Designing a helical binder for a bacterial phosphatase surface

What does this site ask of a binder? The target is a low molecular weight phosphotyrosine protein phosphatase from the Bacteroidota/Chlorobiota group, and the patch in question mixes two kinds of chemistry.

Target sequence: MKVLFVCLGNICRSPAGEGVFRKKVQEAGLQDIIEIDSAGTAGYHIGERADQRMITHCRERGYDITPHRARQLSKADLKEYDLLLAMDKSNYRNIVSLDPAGEYRHKVKMMTDFVSSKDVSEVPDPYYDGPEAFHFVIDLLEEGCDNLLNEIFSGK

On one side lie greasy side chains: the target's Met1, Ile33, Ile34, Ile152 and Phe153. Around them sit charged and polar groups, among them Asp32, Asp82, Glu103, His106 and Lys107, along with exposed backbone near Gly29 and Gly155. A binder has to fill the first region without leaving the second unsatisfied.

What does the binder bring? It is an 89-residue minibinder.

Starting design: PDELQIRIEELFEEYEELVEEHKKHGEKSEEDIYEENMALFTIVVMLVMYAQKHGMHAEAKQLMKEYKKLKDLKEKERLLRKWRDILFA

This is the structural model for those sequences.
């Protein structure tokens, strides 16, 4: 199973999602059959590391995203990956725009489809905000990734 | 019998029903293939969990290694039925 986390720049939200899910998959002993990556809908940061603030806050919570290098989402990703997780509605629209025939639409979901404890419809972009916004993003990703794994375990 | 063992047998039955339903519609769509792949993936996860619960850690690792190499639905199904027989023996 191949899972792709998608945000705008691939330096904050989607690398964090990748790191959180990778750790949870490793803890479940499923790392050999669940492959994880992240990508951006825009190319602003191609080749860059994750945002240093996100690296720091992820590390404080036990997640290592230092190996990450930003890349742009491509049409090939829709075929290659089994699940694409959009952080916000703009990300979602940009993913589905790569597939005008709708052939792979069933693979594209919102990250917040797996978040129920909070009344949120999107994972907000923390880029212009303080540390509390980064931790809020990680909170959403932790719950979402836990619920995603639970759906895999239950056969949904 | 073990709850995981019962659930795994149910998942194999559900997979067979899904495949038969898709055959009624002629040529499989990308969504049909996706649904069948996800159903088989749930089975491999449950078999791995069963093996881990019963201390069969080498078997769990070998199962995942073999499954990871396969792309074809029929090959995946044959592999999972083989491992079911191995693990439930």
């Amino acid at each position: 199973m191949k899972v792709l986390f998608v945000c705008l720049g691939n330096i904050c939200r989607s690398p964090a999602g990748e790191g959180v899910f990778r750790k949870k998959v490793q803890e479940a002993g499923l790392q050999d059959i669940i492959e994880i990556d992240s990508a951006g809908t825009a190319g602003y940061h191609i080749g860059e590391r994750a945002d240093q603030r996100m690296i720091t806050h992820c590390r404080e919570r036990g997640y290592d995203i230092t190996p990450h290098r930003a890349r742009q989402l491509s049409k090939a990703d829709l075929k290659e990956y089994d699940l694409l997780l959009a952080m916000d509605k703009s990300n979602y629209r940009n993913i589905v725009s790569l597939d005008p025939a709708g052939e792979y639409r069933h693979k594209v979901k919102m990250m917040t489809d797996f978040v129920s404890s909070k009344d949120v419809s999107e994972v907000p972009d923390p880029y212009y905000d303080g540390p509390e916004a980064f931790h809020f993003v990680i909170d959403l990703l932790e719950e979402g990734c836990d619920n995603l794994l639970n759906e895999i375990f239950s056969g949904k | 019998p073990d709850e995981l063992q019962i659930r795994i047998e149910e998942l194999f039955e559900e997979y067979e029903e899904l495949v038969e339903e898709h055959k009624k519609h002629g040529e499989k769509s990308e969504e049909d293939i996706y649904e069948e792949n996800m159903a088989l993936f749930t089975i491999v996860v449950m078999l791995v969990m069963y093996a881990q619960k019963h201390g069969m850690h080498a078997e769990a690792k070998q199962l995942m290694k073999e499954y990871k190499k396969l792309k074809d639905l029929k090959e995946k199904e044959r592999l999972l039925r083989k491992w079911r027989d191995i693990l439930f023996a």

Its second helix does most of the work, running from Glu30 near the target's Glu103 and Tyr104, past Phe41 in the greasy patch, to Val48 and Met49 near Leu30 and Phe153. Met64, on the third helix, reaches Asp32 and Ile33. Each round makes one replacement on the running best, which changes only when a round improves on it. Structures and verdicts alike come from computation; nothing here has been measured at the bench.

Val48 sits on helix 2 and packs against the target's Leu30. Were the binder to carry Val48 to Phe, how would it fare against the target relative to the running best?

Likely worse, by the model's estimate, so Val48 stays. Phe48 reaches Gly29 as well as Leu30, but elsewhere Val44 loses Ile33 and Met64 loses Asp32. The larger ring may cost more in displaced neighbors than it earns in new contact.

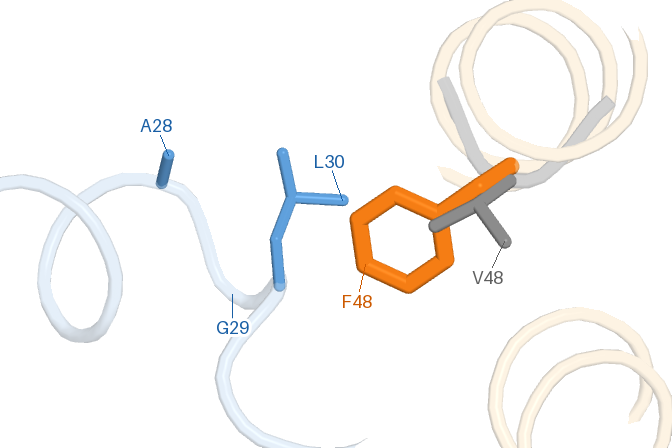
Close-up of Val48 to Phe, with the old side chain in gray, the new one in orange and the target's Ala28, Gly29 and Leu30 in blue. These views use one predicted model apiece and draw its polar contacts as dashes; the text follows the consensus of the predictions, so the two can differ.

Phe41, in the middle of helix 2, touches four target residues: Met1, Ile33, Ile34 and Ile152. Give me a call on Phe41 to Trp: keep, cut, or indifferent?

Cut; binding is predicted to worsen by a wide margin, and Phe41 remains. Trp41 touches only Met1 and Ile34, losing Ile33 and Ile152. Both side chains are aromatic, so the likely trouble is size: the bulkier one seems to fit this greasy pocket poorly.

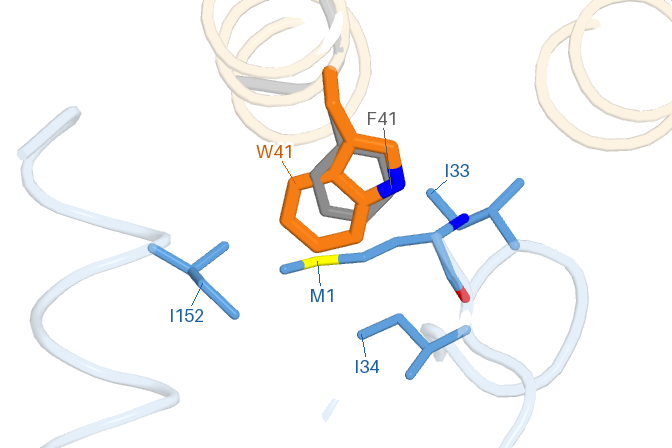
Close-up of Phe41 to Trp beside the target's Met1, Ile33, Ile34 and Ile152.

Glu30, near the start of helix 2, lies against the target's Glu103 and Tyr104, with its negative charge close to that of Glu103. I'm worried Glu30 to Ser might wreck binding. Should I be?

No, the replacement is predicted to leave binding about where it was, and the running best keeps Glu30. Ser30 hydrogen-bonds through its side chain to the backbone of Glu103. Relief from the like charges and that new bond may be offset by the packing a smaller residue gives up.

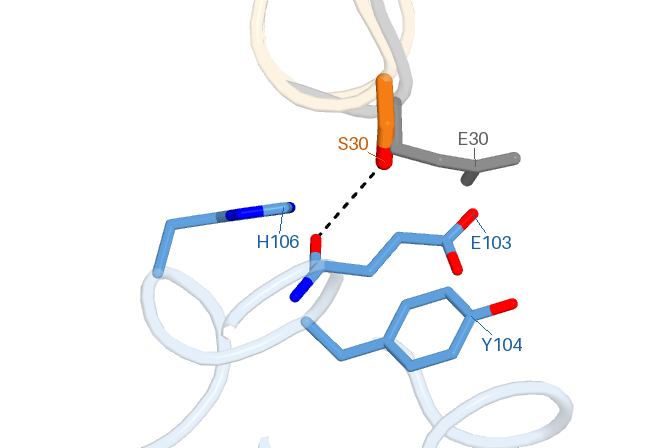
Close-up of Glu30 to Ser beside the target's Glu103, Tyr104 and His106.

Met64 is the main contact from helix 3, resting on the target's Asp32 and Ile33. Is the Met64 to Leu variant worse at binding the target than the running best?

Yes, much worse, according to the prediction, so Met64 stays. Leu64 holds on to Ile33 but loses Asp32. Lys68 picks up Asp32 instead, while Val44 drops Ile33. Leu is greasy too, so hydrophobicity alone is not enough here; the longer reach of Met probably matters.

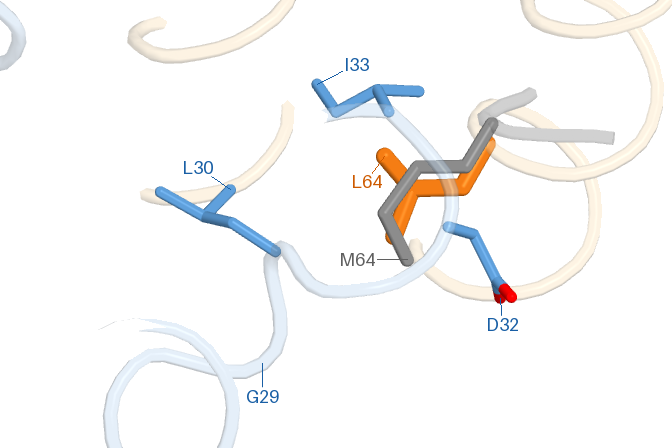
Close-up of Met64 to Leu beside the target's Gly29, Leu30, Asp32 and Ile33.

Thr42 is a small polar residue on helix 2, packed against the target's Gly155. Is the Thr42 to Glu variant worth synthesizing if my goal is tighter predicted binding?

No, it is predicted to bind worse, and Thr42 is retained. Glu42 still packs on Gly155 and even gains a side-chain hydrogen bond to that residue's backbone. The bond evidently does not pay its way in the model, perhaps because a larger, charged group is costly to bury beside greasy neighbors.

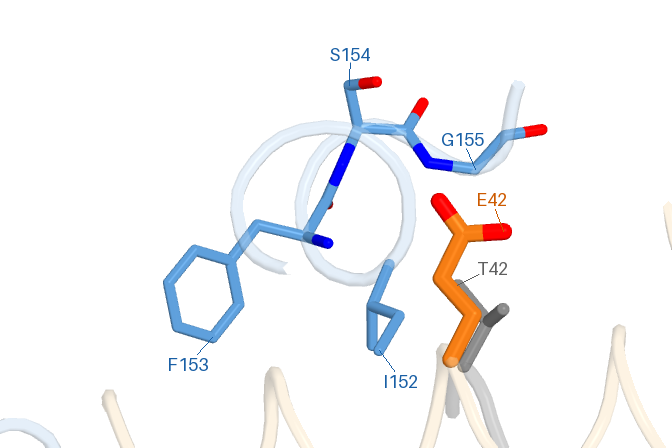
Close-up of Thr42 to Glu beside the target's Ile152, Phe153, Ser154 and Gly155.

Lys68, on helix 3, only grazes the target's Asp32. Were the binder to carry Lys68 to Arg, how would it fare against the target relative to the running best?

Likely on par, the model suggests, so Lys68 is left in place. Arg68 forms a salt bridge with Asp32, yet the predicted gain is nil. One plausible reason is that a salt bridge at an interface's edge, open to water, often adds little.

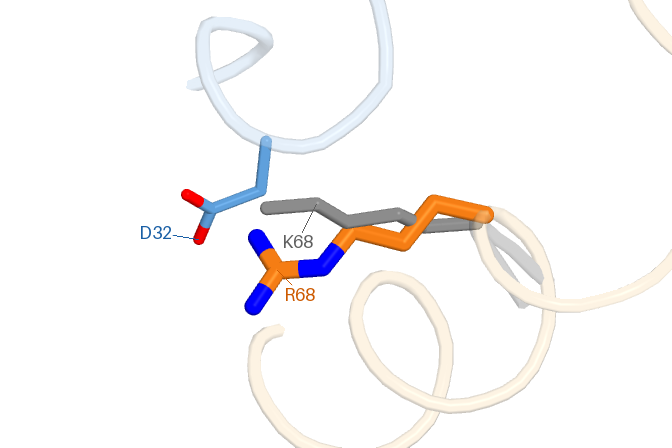
Close-up of Lys68 to Arg beside the target's Asp32.

Tyr34, on helix 2, packs on the target's Asp82, His106 and Lys107, and its side chain hydrogen-bonds to the backbone of Asp82. Give me a call on Tyr34 to His: keep, cut, or indifferent?

Keep; binding is predicted to improve, and His34 joins the running best. It touches the same three residues without the hydrogen bond, while Met38 newly reaches Met1. The smaller ring may let the helix settle closer, though the contacts give only a partial explanation.

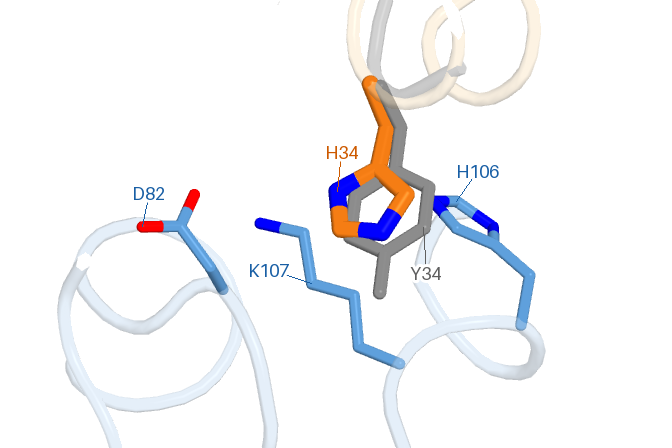
Close-up of Tyr34 to His beside the target's Asp82, His106 and Lys107.

Arg7, on helix 1, makes only slight contact with the target's Ser154. I'm worried Arg7 to Lys might wreck binding. Should I be?

No, it seems to leave predicted binding alone, and Arg7 stays. Lys7 makes the same slight contact with Ser154. Swapping one positive charge for another at the margin probably changes little that the target could notice.

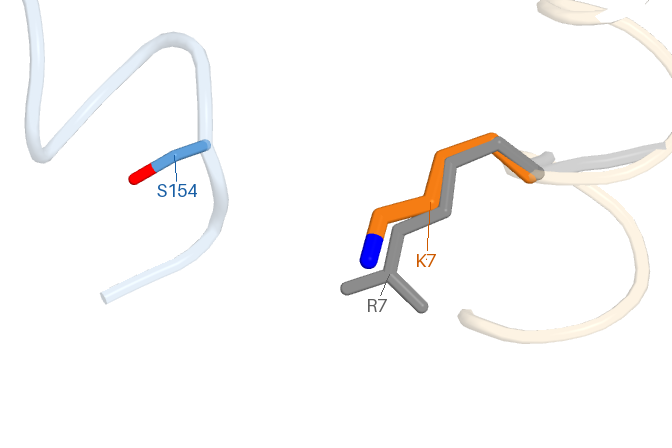
Close-up of Arg7 to Lys beside the target's Ser154.

Val45 faces the greasy patch from helix 2, packing on the target's Leu30, Ile152 and Phe153. Is the Val45 to Ala variant worse at binding the target than the running best?

No, it is predicted to be better, and Ala45 is carried forward alongside His34. Ala45 itself gives up Ile152. Thr42, though, now packs on Ile152 and Phe153 and hydrogen-bonds through its side chain to the backbone of Ile152. Trimming one side chain appears to make room for a neighbor to do more.

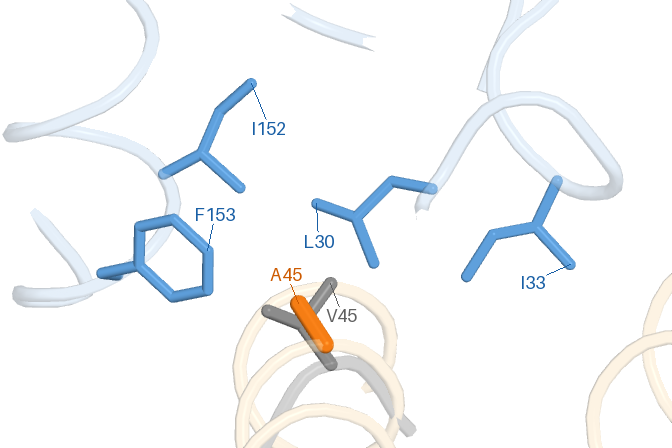
Close-up of Val45 to Ala beside the target's Leu30, Ile33, Ile152 and Phe153.

Glu30 returns, now touching His106 as well as Glu103 and Tyr104, and still near the like charge of Glu103. Is the Glu30 to Arg variant worth synthesizing if my goal is tighter predicted binding?

Probably not; predicted binding looks unchanged, and Glu30 stays. Arg30 turns the like-charge pairing into a salt bridge with Glu103 and keeps Tyr104, but loses His106. As with Ser at this position, better electrostatics may be balanced by lost packing.

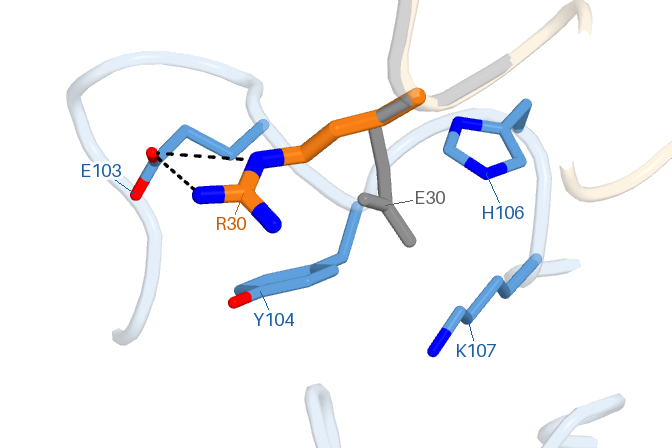
Close-up of Glu30 to Arg beside the target's Glu103, Tyr104, His106 and Lys107.

Met56 sits in a loop with no steady contact to the target. Were the binder to carry Met56 to Lys, how would it fare against the target relative to the running best?

Likely on par in the model's view, so Met56 remains. Lys56 makes no steady contact either. Elsewhere, Glu30 gains a salt bridge with Lys107 and Thr42 loses its packing on Ile152. A residue this far from the target probably has little direct influence to exert.

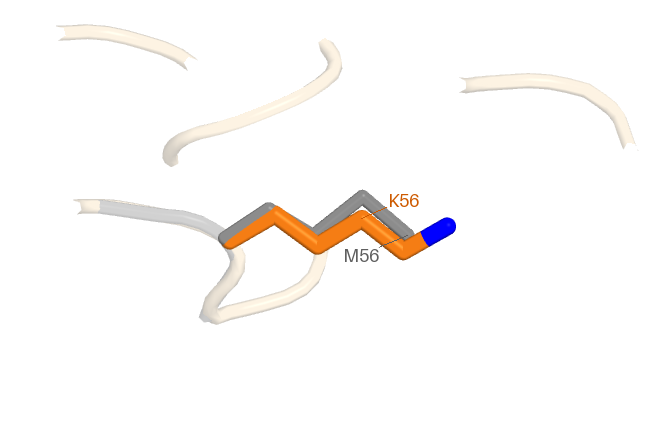
Close-up of Met56 to Lys, with no target residue near enough to be drawn.

Tyr67, on helix 3, just brushes the target's Ile33. Give me a call on Tyr67 to Phe: keep, cut, or indifferent?

Indifferent; binding is predicted to be flat, and Tyr67 stays. Phe67 brushes Ile33 in the same way. The two differ only by a hydroxyl, which seems to matter little at so slight a contact.

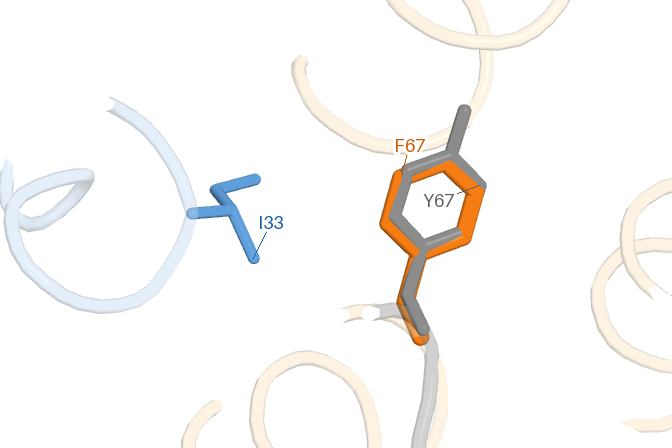
Close-up of Tyr67 to Phe beside the target's Ile33.

Val44, on helix 2, packs against the target's Ile33. I'm worried Val44 to Ile might wreck binding. Should I be?

No, predicted binding holds about level, and Val44 is kept. Ile44 still packs on Ile33. Thr42 loses Ile152, and Gln52 loses its side-chain hydrogen bond to the backbone of Gly29. The extra carbon keeps the greasy character but seems to earn nothing more.

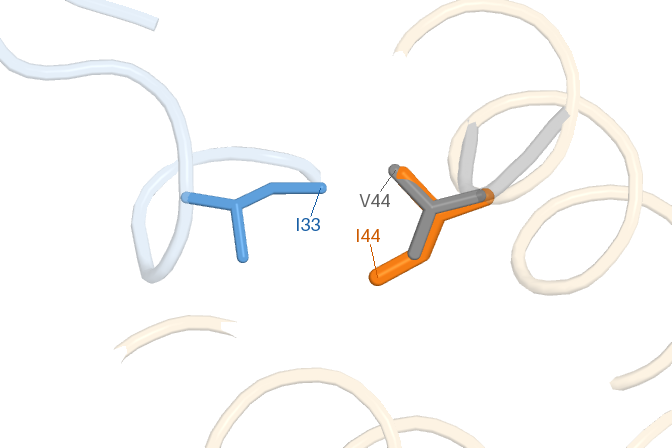
Close-up of Val44 to Ile beside the target's Ile33.

Leu11, on helix 1, makes marginal contact with the target's Ser154. Is the Leu11 to Gln variant worse at binding the target than the running best?

No, the two are predicted to be equivalent, and Leu11 stays. Gln11 lightly touches Ser154 and Gly155. Meanwhile Thr42 loses its packing on Ile152 and Phe153, and Met46 loses Phe153. Those losses would suggest a penalty, so the contacts do not explain the flat result.

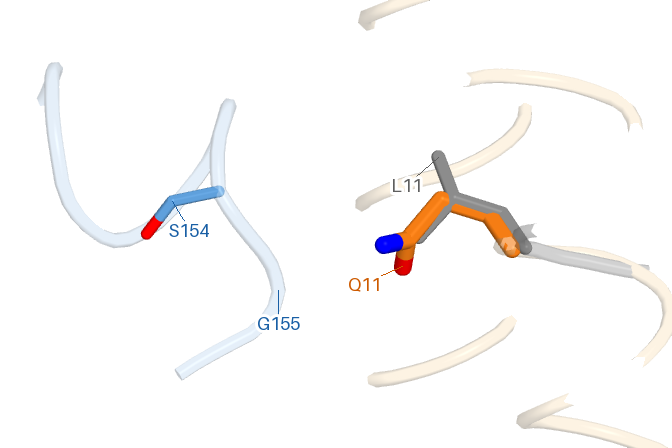
Close-up of Leu11 to Gln beside the target's Ser154 and Gly155.

Glu31, on helix 2, packs on the target's His106. Is the Glu31 to Val variant worth synthesizing if my goal is tighter predicted binding?

Probably not; binding is expected to stay the same, and Glu31 remains. Val31 also packs on His106, while Glu30 loses Glu103 and Tyr104 and His34 loses Lys107. It seems the contact with His106 does not require a charge.

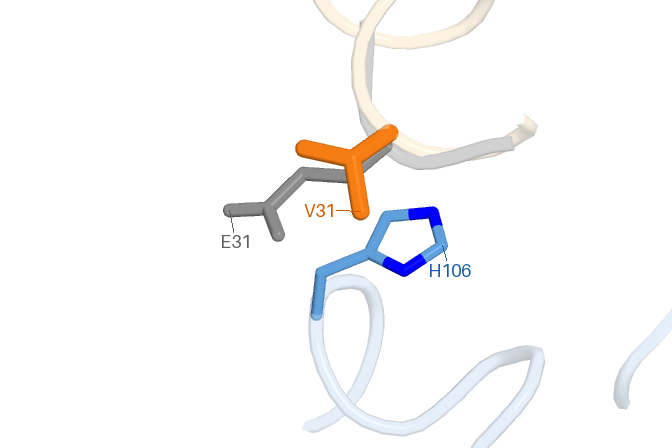
Close-up of Glu31 to Val beside the target's His106.

Met49, on helix 2, packs on the target's Phe153. Were the binder to carry Met49 to Leu, how would it fare against the target relative to the running best?

Likely on par, as modelled, so Met49 is kept. Leu49 still packs on Phe153, though Thr42 loses Ile152. Either greasy side chain appears able to cover this aromatic ring.

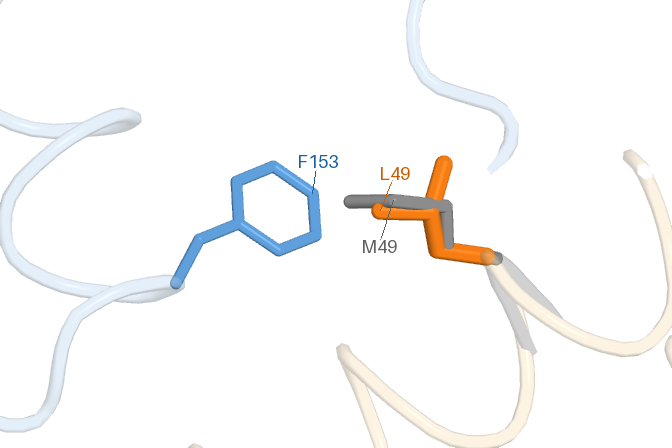
Close-up of Met49 to Leu beside the target's Phe153.

Which design comes out on top? It is the one carrying Tyr34 to His and Val45 to Ala, predicted to bind far better than the starting design.

Final design: PDELQIRIEELFEEYEELVEEHKKHGEKSEEDIHEENMALFTIVAMLVMYAQKHGMHAEAKQLMKEYKKLKDLKEKERLLRKWRDILFA

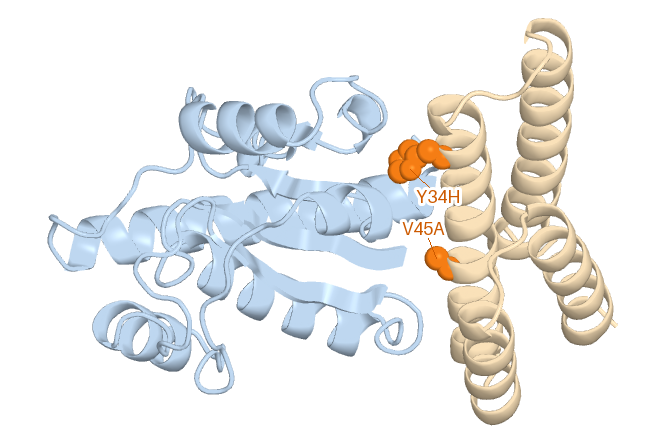
The whole final complex, with the target in pale blue, the binder in pale orange and the side chains that differ from the start as orange spheres.

So what does this target want from a binder? The predictions favor a helix whose greasy face is fitted closely to the patch. Position 41 wants Phe, which reaches Met1, Ile33, Ile34 and Ile152; the larger Trp is strongly disfavored. Position 64 wants Met, touching Leu30, Asp32 and Ile33 in the final model, and the shorter-reaching Leu is a poor substitute. Position 48 favors Val over the bulkier Phe.

Where does less do more? At position 45, Ala is favored over Val, apparently because it lets Thr42 engage Ile152 and Phe153. Position 42 itself suits a small polar Thr better than a charged Glu. At position 34, His is preferred to Tyr beside Asp82, His106 and Lys107, although the reason is less certain.

Where is there freedom? Position 30 accepts Glu, Ser or Arg near Glu103, and position 31 accepts Glu or Val against His106. Val or Ile serves at 44, and Met or Leu at 49. The changes tried at 7, 11, 56, 67 and 68 make little predicted difference. What to avoid, then, is extra bulk at 41 and 48, a charged Glu at 42, and the assumption that one more hydrogen bond or salt bridge must improve the predicted binding.